# Mutating a minibinder against an archaeal DUF1284 domain-containing protein

Target sequence: MKAKLRGHHLICLNFFRGEGYSEEFIKNIYSVVAKEEVEIVEGPDEVCARCPYLKDNKCSSGEYTDEKILFQDKEALRLLCFKPGRVVDWELISARLPQLLEKWKVQFCMDCGYRKVCFGQM

Starting binder sequence: SKEAQERLRRIKRKLRQLIKEFLEGKVDKKLIKRAEKLKKEMEENPAIISFRDQNLFERLRKDILNQ

Backbone model:
């Protein structure tokens, strides 16, 4: 079984703590991360399918437009050295995360509404 | 080390099983006890547990106990 995940979910789900999300969204995350492998996709994924911000197959979250989120995905894949269509396991993602995390935090997490939820204080 | 990798695989398998049973709605005293036992196992092996697994388990345990 493989989860289909977009770029920034490969990074952000490692810091998922459930705070501020509905019970239904949290249960969807559990089902996604219980899968051992990930197929990297472009655009809305299995997480987005239960996201309240998905409209007309486009993702928008408060200050973030679909275009900004697509850019975020692209940068996540660049930093992880992955390409769409690749199948990876969570161990490979975990192994590459420490080297990119500070750059990712500076570029995207400083202005993110979930920063305190993911990391407490930065 | 091969021993650390085997311990990590065992922990990850237990975590996945807790998730599956929680999603099935089978929260009982046995599931709670297994979650507490896994908590101790993870605390005994802090150097091998990824960010993902630690955060996921902390939330899952909270959800299990709140049933």
């Amino acid at each position: 079984m493989k989860a289909k995940l977009r770029g920034h979910h490969l990074i952000c789900l490692n810091f998922f703590r459930g705070e501020g999300y509905s019970e239904e969204f949290i249960k969807n995350i559990y089902s996604v991360v219980a899968k051992e492998e990930v197929e990297i996709v472009e655009g809305p994924d299995e997480v987005c399918a239960r996201c309240p911000y998905l409209k007309d197959n486009k993702c928008s979250s408060g200050e973030y437009t679909d275009e900004k989120i697509l850019f975020q995905d692209k940068e996540a894949l660049r930093l992880l050295c992955f390409k769409p269509g690749r199948v990876v396991d969570w161990e490979l993602i975990s192994a590459r995360l420490p080297q990119l995390l500070e750059k990712w935090k500076v570029q995207f997490c400083m202005d993110c509404g979930y920063r305190k939820v993911c990391f407490g204080q930065m | 080390s091969k021993e650390a990798q085997e311990r990590l695989r065992r922990i990850k398998r237990k975590l996945r099983q807790l998730i599956k049973e929680f999603l099935e709605g089978k929260v009982d005293k046995k599931l709670i006890k297994r979650a507490e036992k896994l908590k101790k196992e993870m605390e005994e092996n802090p150097a091998i547990i990824s960010f993902r697994d630690q955060n996921l388990f902390e939330r899952l345990r909270k959800d299990i106990l709140n049933q």

The site on this DUF1284 protein is mostly helical. It includes target residues Leu13 to Phe15, a helix face running from Ile26 through Tyr30 to Ala34, and a patch between Trp90 and Leu101. Loops contribute Phe16, Arg17, Gly18 and Glu36.

The 67-residue binder meets this surface with helices 1 and 3, and its starting sequence is the first running best. All structures and changes in binding described here are computational predictions, with no measurement to confirm them.

## Trial 1: p.Asn55Trp

The mutation p.Asn55Trp greatly reduces predicted binding. On binder helix 3, Asn55 hydrogen-bonds to the backbone of target Asn14, and both rests against and hydrogen-bonds to target Arg17. With tryptophan, the binder cannot be placed reliably. A bulky indole probably cannot reproduce the close polar fit of a small amide.

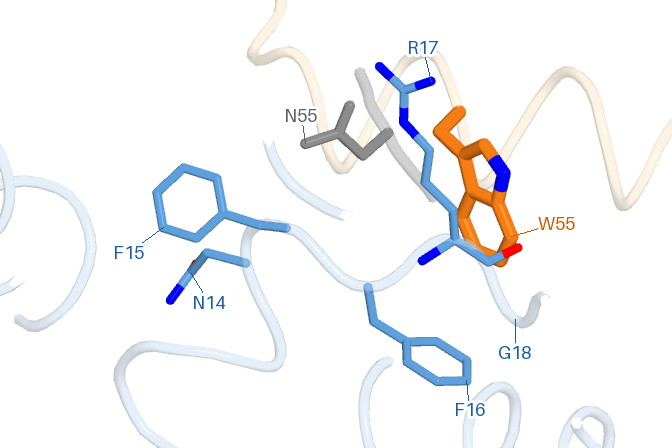
Binder p.Asn55Trp, with the old side chain in gray, the new one in orange and target residues Asn14 to Gly18 in blue. Dashes in these pictures mark polar contacts in a single prediction; the discussion ignores those that don't recur across predictions.

## Trial 2: p.Asn55Tyr

With p.Asn55Tyr, predicted binding falls far below that of the starting design. No dependable bound arrangement emerges. Tyrosine can form hydrogen bonds, but its hydroxyl sits beyond a rigid ring, probably too far out to replace asparagine's bond to the target backbone.

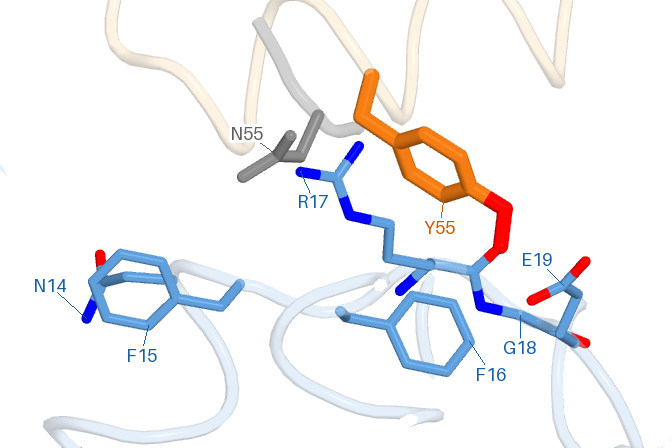
Binder p.Asn55Tyr beside target residues Asn14 to Glu19.

## Trial 3: p.Ile19Phe and p.Arg59Trp

Together, p.Ile19Phe and p.Arg59Trp sharply reduce predicted binding. Binder Ile19, on helix 1, lies against target Tyr30. Binder Arg59, on helix 3, hydrogen-bonds to the backbone of target Gly18 and forms a salt bridge with target Glu19. The variant's position on the target is uncertain. Crowding by the new rings or loss of arginine's polar contacts could be responsible, but the two effects cannot be separated.

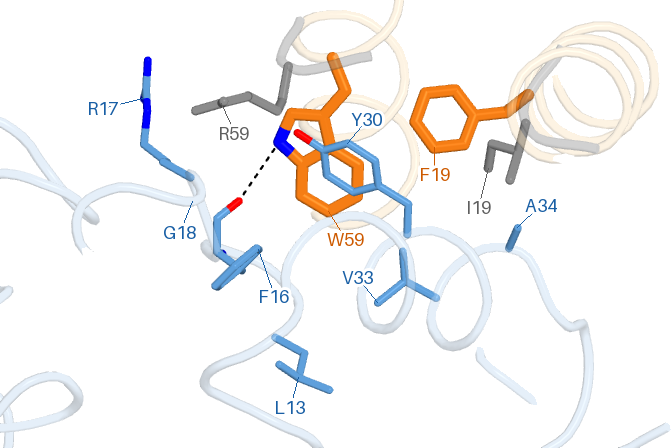
Binder p.Ile19Phe and p.Arg59Trp, with target residues including Arg17, Gly18, Tyr30 and Ala34.

## Trial 4: p.Ile19Arg

Predicted binding is greatly reduced by p.Ile19Arg. Isoleucine offers a compact nonpolar surface to target Tyr30, whereas the arginine variant yields no trustworthy complex. Its long, charged side chain is probably hard to accommodate near target Tyr30, Val33 and Ala34, none of which offers a countercharge.

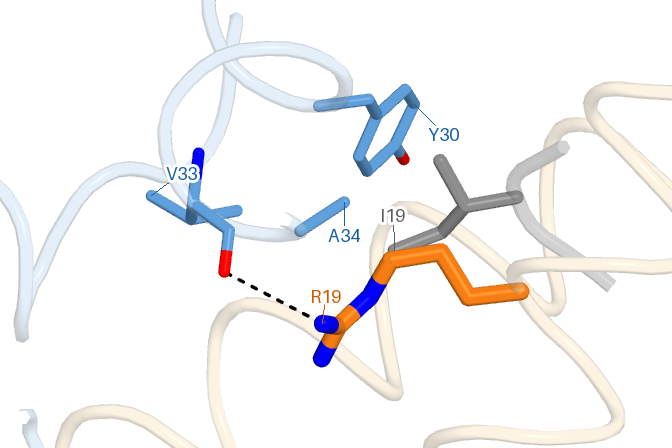
Binder p.Ile19Arg near target Tyr30, Val33 and Ala34.

## Trial 5: p.Lys37Arg

The mutation p.Lys37Arg leaves predicted binding essentially unchanged. Position 37 lies on binder helix 2, where neither positively charged residue keeps contact with the target. Elsewhere, a hydrogen bond from the backbone of binder Arg59 to target Tyr30 disappears without evident cost. The starting design remains the running best.

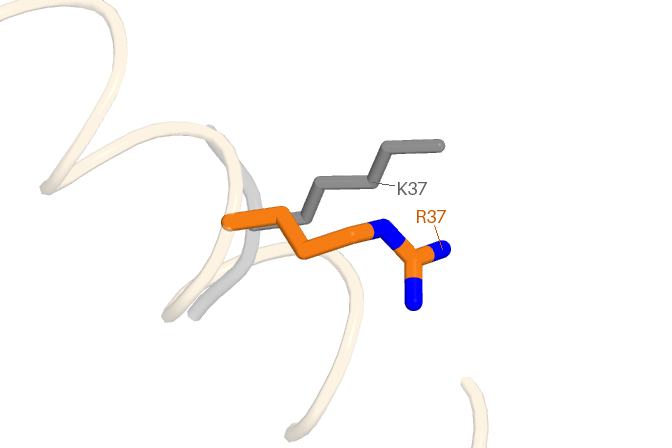
Binder p.Lys37Arg, with no target residue near enough to draw.

## Trial 6: p.Leu56Ile

With p.Leu56Ile, predicted binding improves. Both isomers sit against target Tyr30 and Val33 from binder helix 3, but isoleucine branches closer to the backbone. The contact changes occur around it: binder Ile19 now reaches target Ala34, binder Arg52 meets target Val33, and binder Arg59 meets target Ile26.

The salt bridge between binder Lys62 and target Glu19 is lost, which suggests that a closer nonpolar fit outweighs that charge pair. This variant becomes the running best.

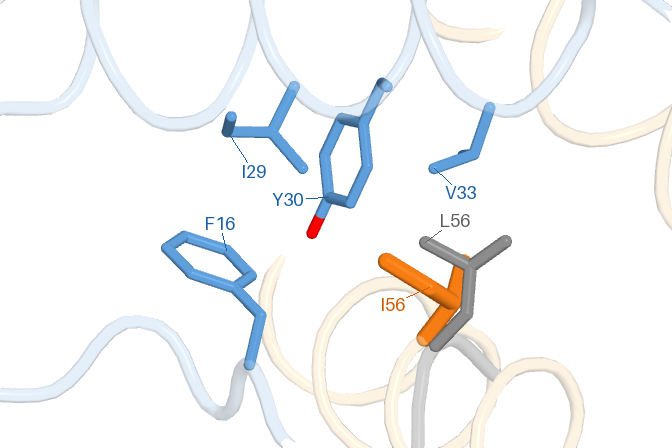
Binder p.Leu56Ile among target Phe16, Ile29, Tyr30 and Val33.

## Trial 7: p.Leu23Phe and p.Ile56Leu

Combining p.Leu23Phe with p.Ile56Leu reduces predicted binding by a wide margin. Binder Leu23, on helix 1, fits against target Lys27, Tyr30 and Ser31 in the running best, but the variant has no reliable placement. Because position 56 simply reverts, Phe23 is the only difference from the starting design, which does have a defined interface. The ring therefore seems too bulky for this helix face. Leu23 and Ile56 are kept.

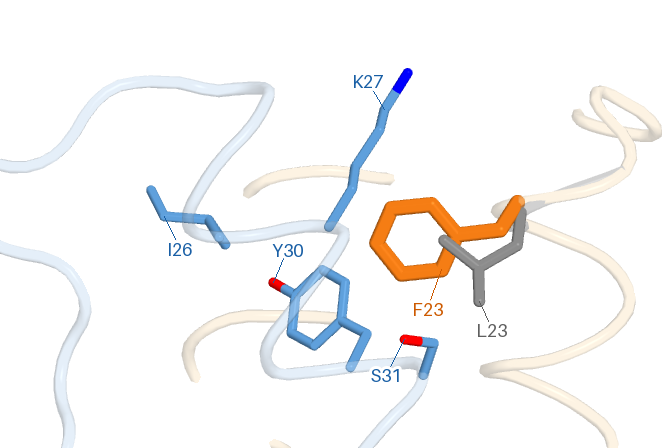
Binder p.Leu23Phe, overlaid on the earlier design's pose, with target Ile26, Lys27, Tyr30 and Ser31.

## Trial 8: p.Phe51Met

Predicted binding stays about the same with p.Phe51Met. On binder helix 3, phenylalanine touches target Phe15 and Leu97, while methionine retains only Phe15. A flexible hydrophobic side chain appears adequate here, but it brings no advantage and is not carried forward.

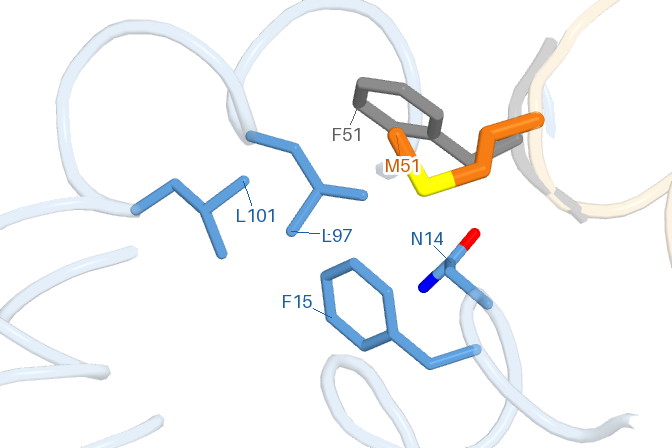
Binder p.Phe51Met with target Asn14, Phe15, Leu97 and Leu101.

## Trial 9: p.Pro46Ala

The mutation p.Pro46Ala makes no appreciable difference to predicted binding. Neither residue has a lasting target contact from this binder loop, and proline's rigidity seems dispensable. The running best keeps Pro46.

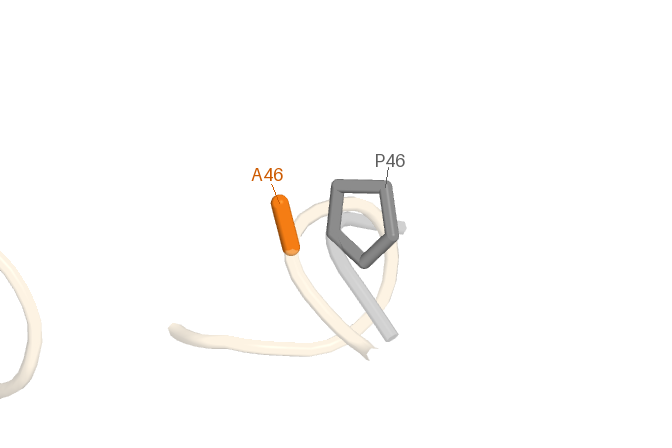
Binder p.Pro46Ala, with no target residue within drawing distance.

## Trial 10: p.Arg52Trp and p.Asp63Phe

Pairing p.Arg52Trp with p.Asp63Phe causes a large reduction in predicted binding. On binder helix 3, Arg52 lies among target Asn14, Val33 and Trp90 and hydrogen-bonds to the Val33 backbone. Further along, binder Asp63 hydrogen-bonds to target Tyr30. The variant settles into no credible complex. Both mutations trade a charged, hydrogen-bonding group for aromatic bulk, and either could account for the loss.

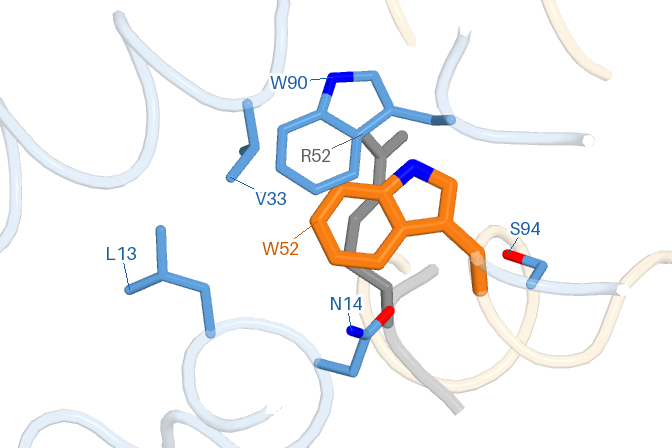
Binder p.Arg52Trp with target Leu13, Asn14, Val33, Trp90 and Ser94.

## Trial 11: p.Arg52Leu and p.Asn55Glu

Predicted binding drops steeply with p.Arg52Leu and p.Asn55Glu. Binder Leu52 still touches target Asn14, Val33 and Trp90, and binder Glu55 gains a salt bridge with target Arg17. However, both positions lose their hydrogen bonds to the target backbone, and binder Arg16 loses its salt bridge with target Glu36. The new charge pair apparently fails to compensate, though each mutation's share is unknown.

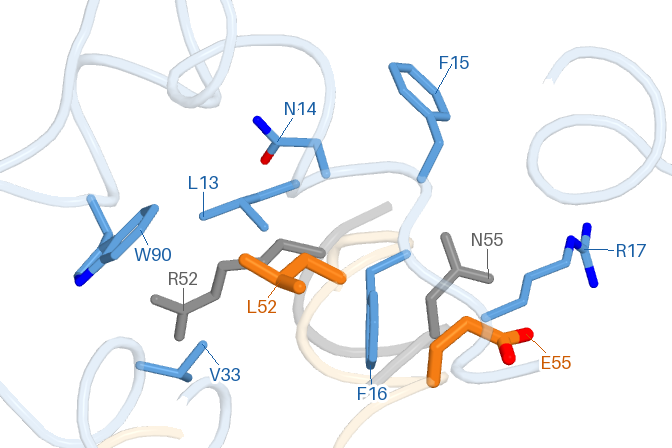
Binder p.Arg52Leu and p.Asn55Glu, with target residues including Asn14, Arg17, Val33 and Trp90.

## Trial 12: p.Asp63Trp

Introducing p.Asp63Trp strongly reduces predicted binding. The hydrogen bond to target Tyr30 gives way to contact with target Glu23 and Ile26, and the binder shifts. Its helix 1 gains contacts around target Ile26 and Lys27, but binder Lys12 no longer rests against target Glu91, nor binder Arg16 against target Ala34 and Glu36. The indole seems to find room at the expense of the wider interface.

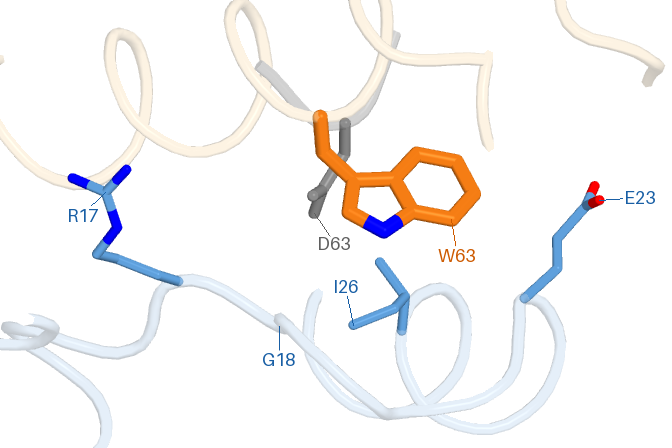
Binder p.Asp63Trp, with the old binder overlaid on the new pose, near target Arg17, Gly18, Glu23 and Ile26.

## Trial 13: p.Leu8Asn and p.Asn55His

With p.Leu8Asn and p.Asn55His, predicted binding is reduced. Position 8, on binder helix 1, loses a glancing contact with target Glu91. Binder His55 preserves the hydrogen bonds to target Asn14 and Arg17 and also touches target Phe15, so the contacts do not explain the decline. Asparagine's low helix propensity at position 8 is one possible cause.

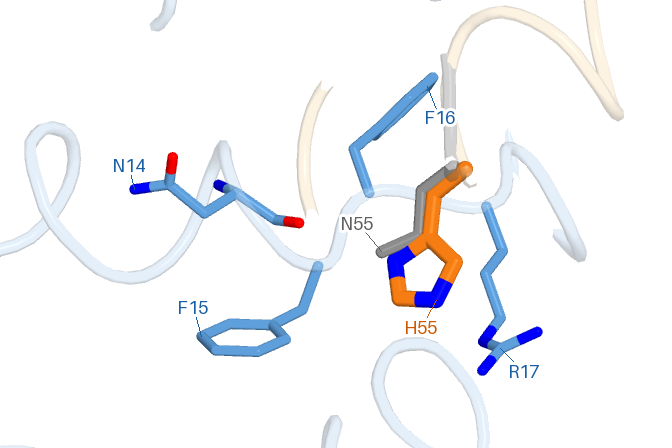
Binder p.Asn55His beside target residues Asn14 to Arg17.

## Trial 14: p.Arg52Lys and p.Arg59Gln

The pair p.Arg52Lys and p.Arg59Gln improves predicted binding. Binder Lys52 stays against target Asn14, Val33 and Trp90, although the position loses its hydrogen bonds to the target backbone. Binder Gln59 keeps the hydrogen bonds to target Gly18 and Tyr30, and now leans on Tyr30 instead of target Arg17 and Ile26.

Nearby, binder Phe51 gains contact with target Asn14 and binder Ile56 with target Phe16, while binder Asn55 stops resting on target Arg17. The smaller side chains may let helix 3 sit more snugly, but neither can be credited alone. Both join Ile56 in the new running best.

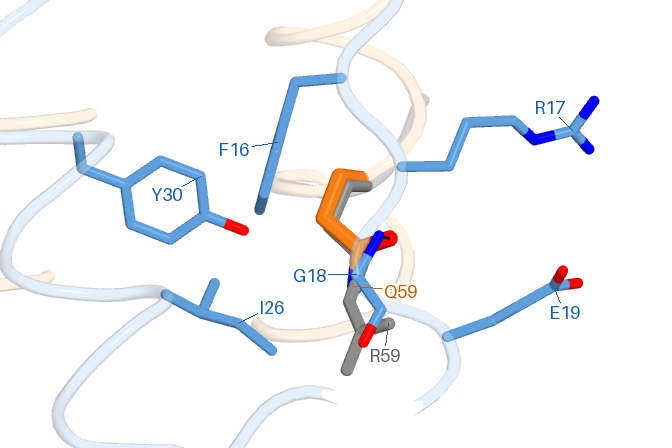
Binder p.Arg59Gln with target residues Phe16 to Glu19, Ile26 and Tyr30.

## Trial 15: p.Glu21Asp and p.Asp53Thr

Making p.Glu21Asp and p.Asp53Thr together greatly reduces predicted binding. Neither position, on binder helices 1 and 3 respectively, holds a target contact before or after. Even so, binder Phe51 loses target Leu97 and binder Ile56 loses target Phe16. Aspartate and threonine are both modest helix formers, so an indirect structural effect is plausible, but the contacts leave the size of the drop unexplained.

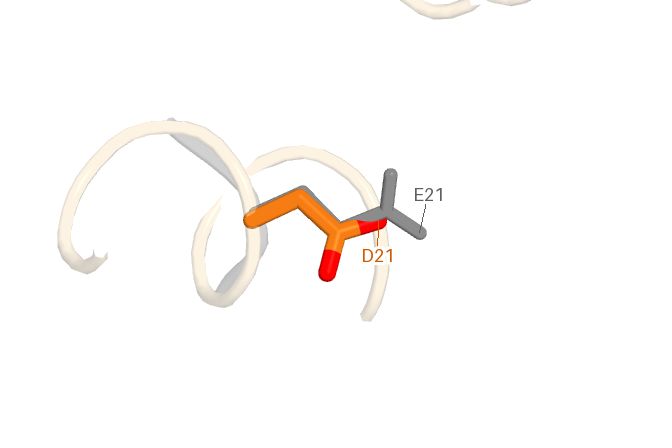
Binder p.Glu21Asp, with no target residue close enough to show.

## Trial 16: p.Ser50Ile and p.Asn55Asp

Predicted binding is much reduced by p.Ser50Ile with p.Asn55Asp. In the running best, binder loop residue Ser50 only grazes target Ser94, and binder Asn55 hydrogen-bonds to the backbone of target Asn14. The variant cannot be positioned with confidence. Aspartate matches asparagine in size but lacks its hydrogen-bond donor, which may matter here, although the bulkier loop residue could also contribute.

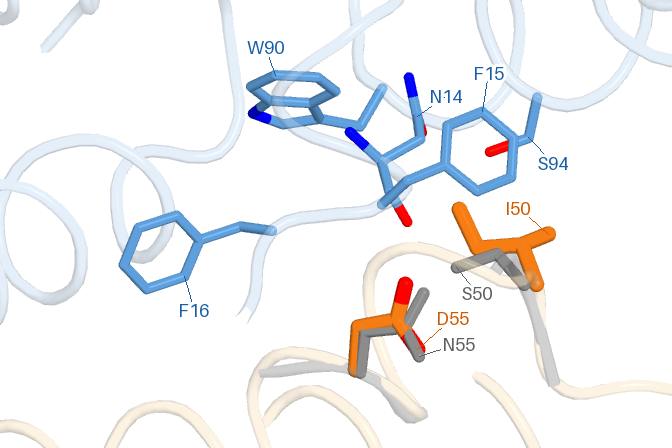
Binder p.Ser50Ile and p.Asn55Asp, overlaid on the earlier design's pose, with target Asn14, Phe15, Phe16, Trp90 and Ser94.

## Trial 17: p.Arg16His and p.Lys52Gln

The combination of p.Arg16His and p.Lys52Gln reduces predicted binding. On binder helix 1, His16 still touches target Ala34 but lacks the salt bridge to target Glu36. Binder Gln52 keeps lysine's neighbors and adds a hydrogen bond between its backbone and that of target Asn14. Meanwhile, binder Phe51 loses target Asn14 and Leu97, and binder Ile56 loses target Phe16. The missing charge pair and looser packing may both contribute, and neither mutation is kept.

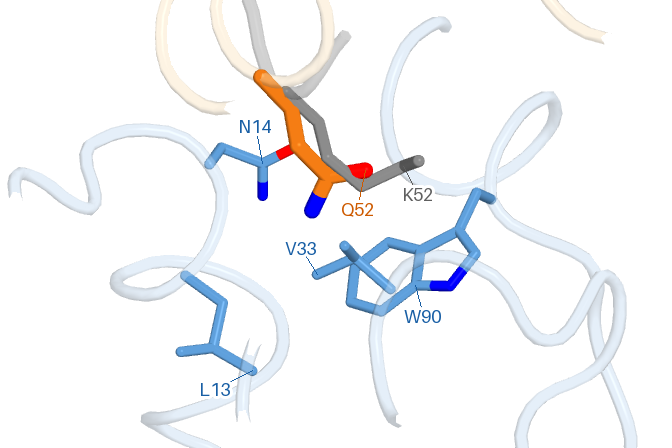
Binder p.Lys52Gln among target Leu13, Asn14, Val33 and Trp90.

## The final design and what the target favors

The overall best is the design from trial 14, carrying p.Arg52Lys, p.Leu56Ile and p.Arg59Gln. Its predicted binding is greatly improved over the start, and its interface is modelled with confidence.

Final binder sequence: SKEAQERLRRIKRKLRQLIKEFLEGKVDKKLIKRAEKLKKEMEENPAIISFKDQNIFEQLRKDILNQ

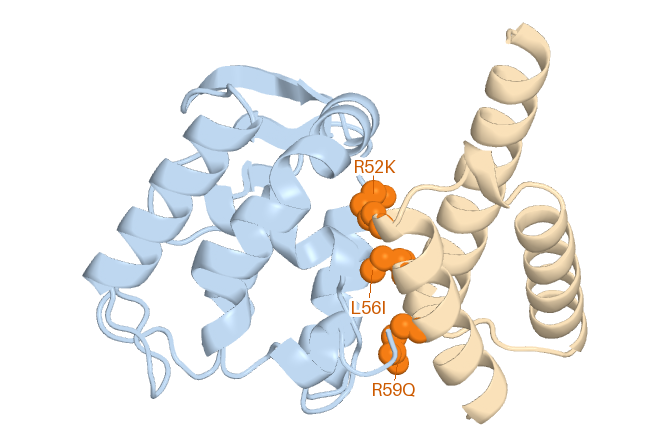
The final complex, with the target in pale blue, the binder in pale orange and side chains that differ from the start as orange spheres.

The predictions favor a close hydrophobic fit around target Tyr30, supplied by binder Ile19, Phe22, Leu23, Ile56 and Leu60. Shape matters, with isoleucine preferred to leucine at position 56. Binder position 51 covers target Phe15 and accepts either phenylalanine or methionine.

Around this core, the favored binder uses compact polar side chains: Asn55 and Gln59 bond to the target backbone at Asn14 and Gly18, and Asp63 bonds to target Tyr30. Binder Lys52, favored together with Gln59, lies along target Asn14, Val33 and Trp90. Binder Lys12 and Arg16 supply positive charges opposite target Glu91 and Glu36.

On the binder, the predictions argue against large aromatic residues at positions 23, 55 and 63, and against arginine at 19. Acidic residues at 55, tryptophan at 52 or 59 and loss of Arg16 also look unfavorable, though that evidence comes only from paired mutations. Even helix positions without target contacts call for care. Overall, the predictions favor small adjustments to side chains already at the interface over added bulk.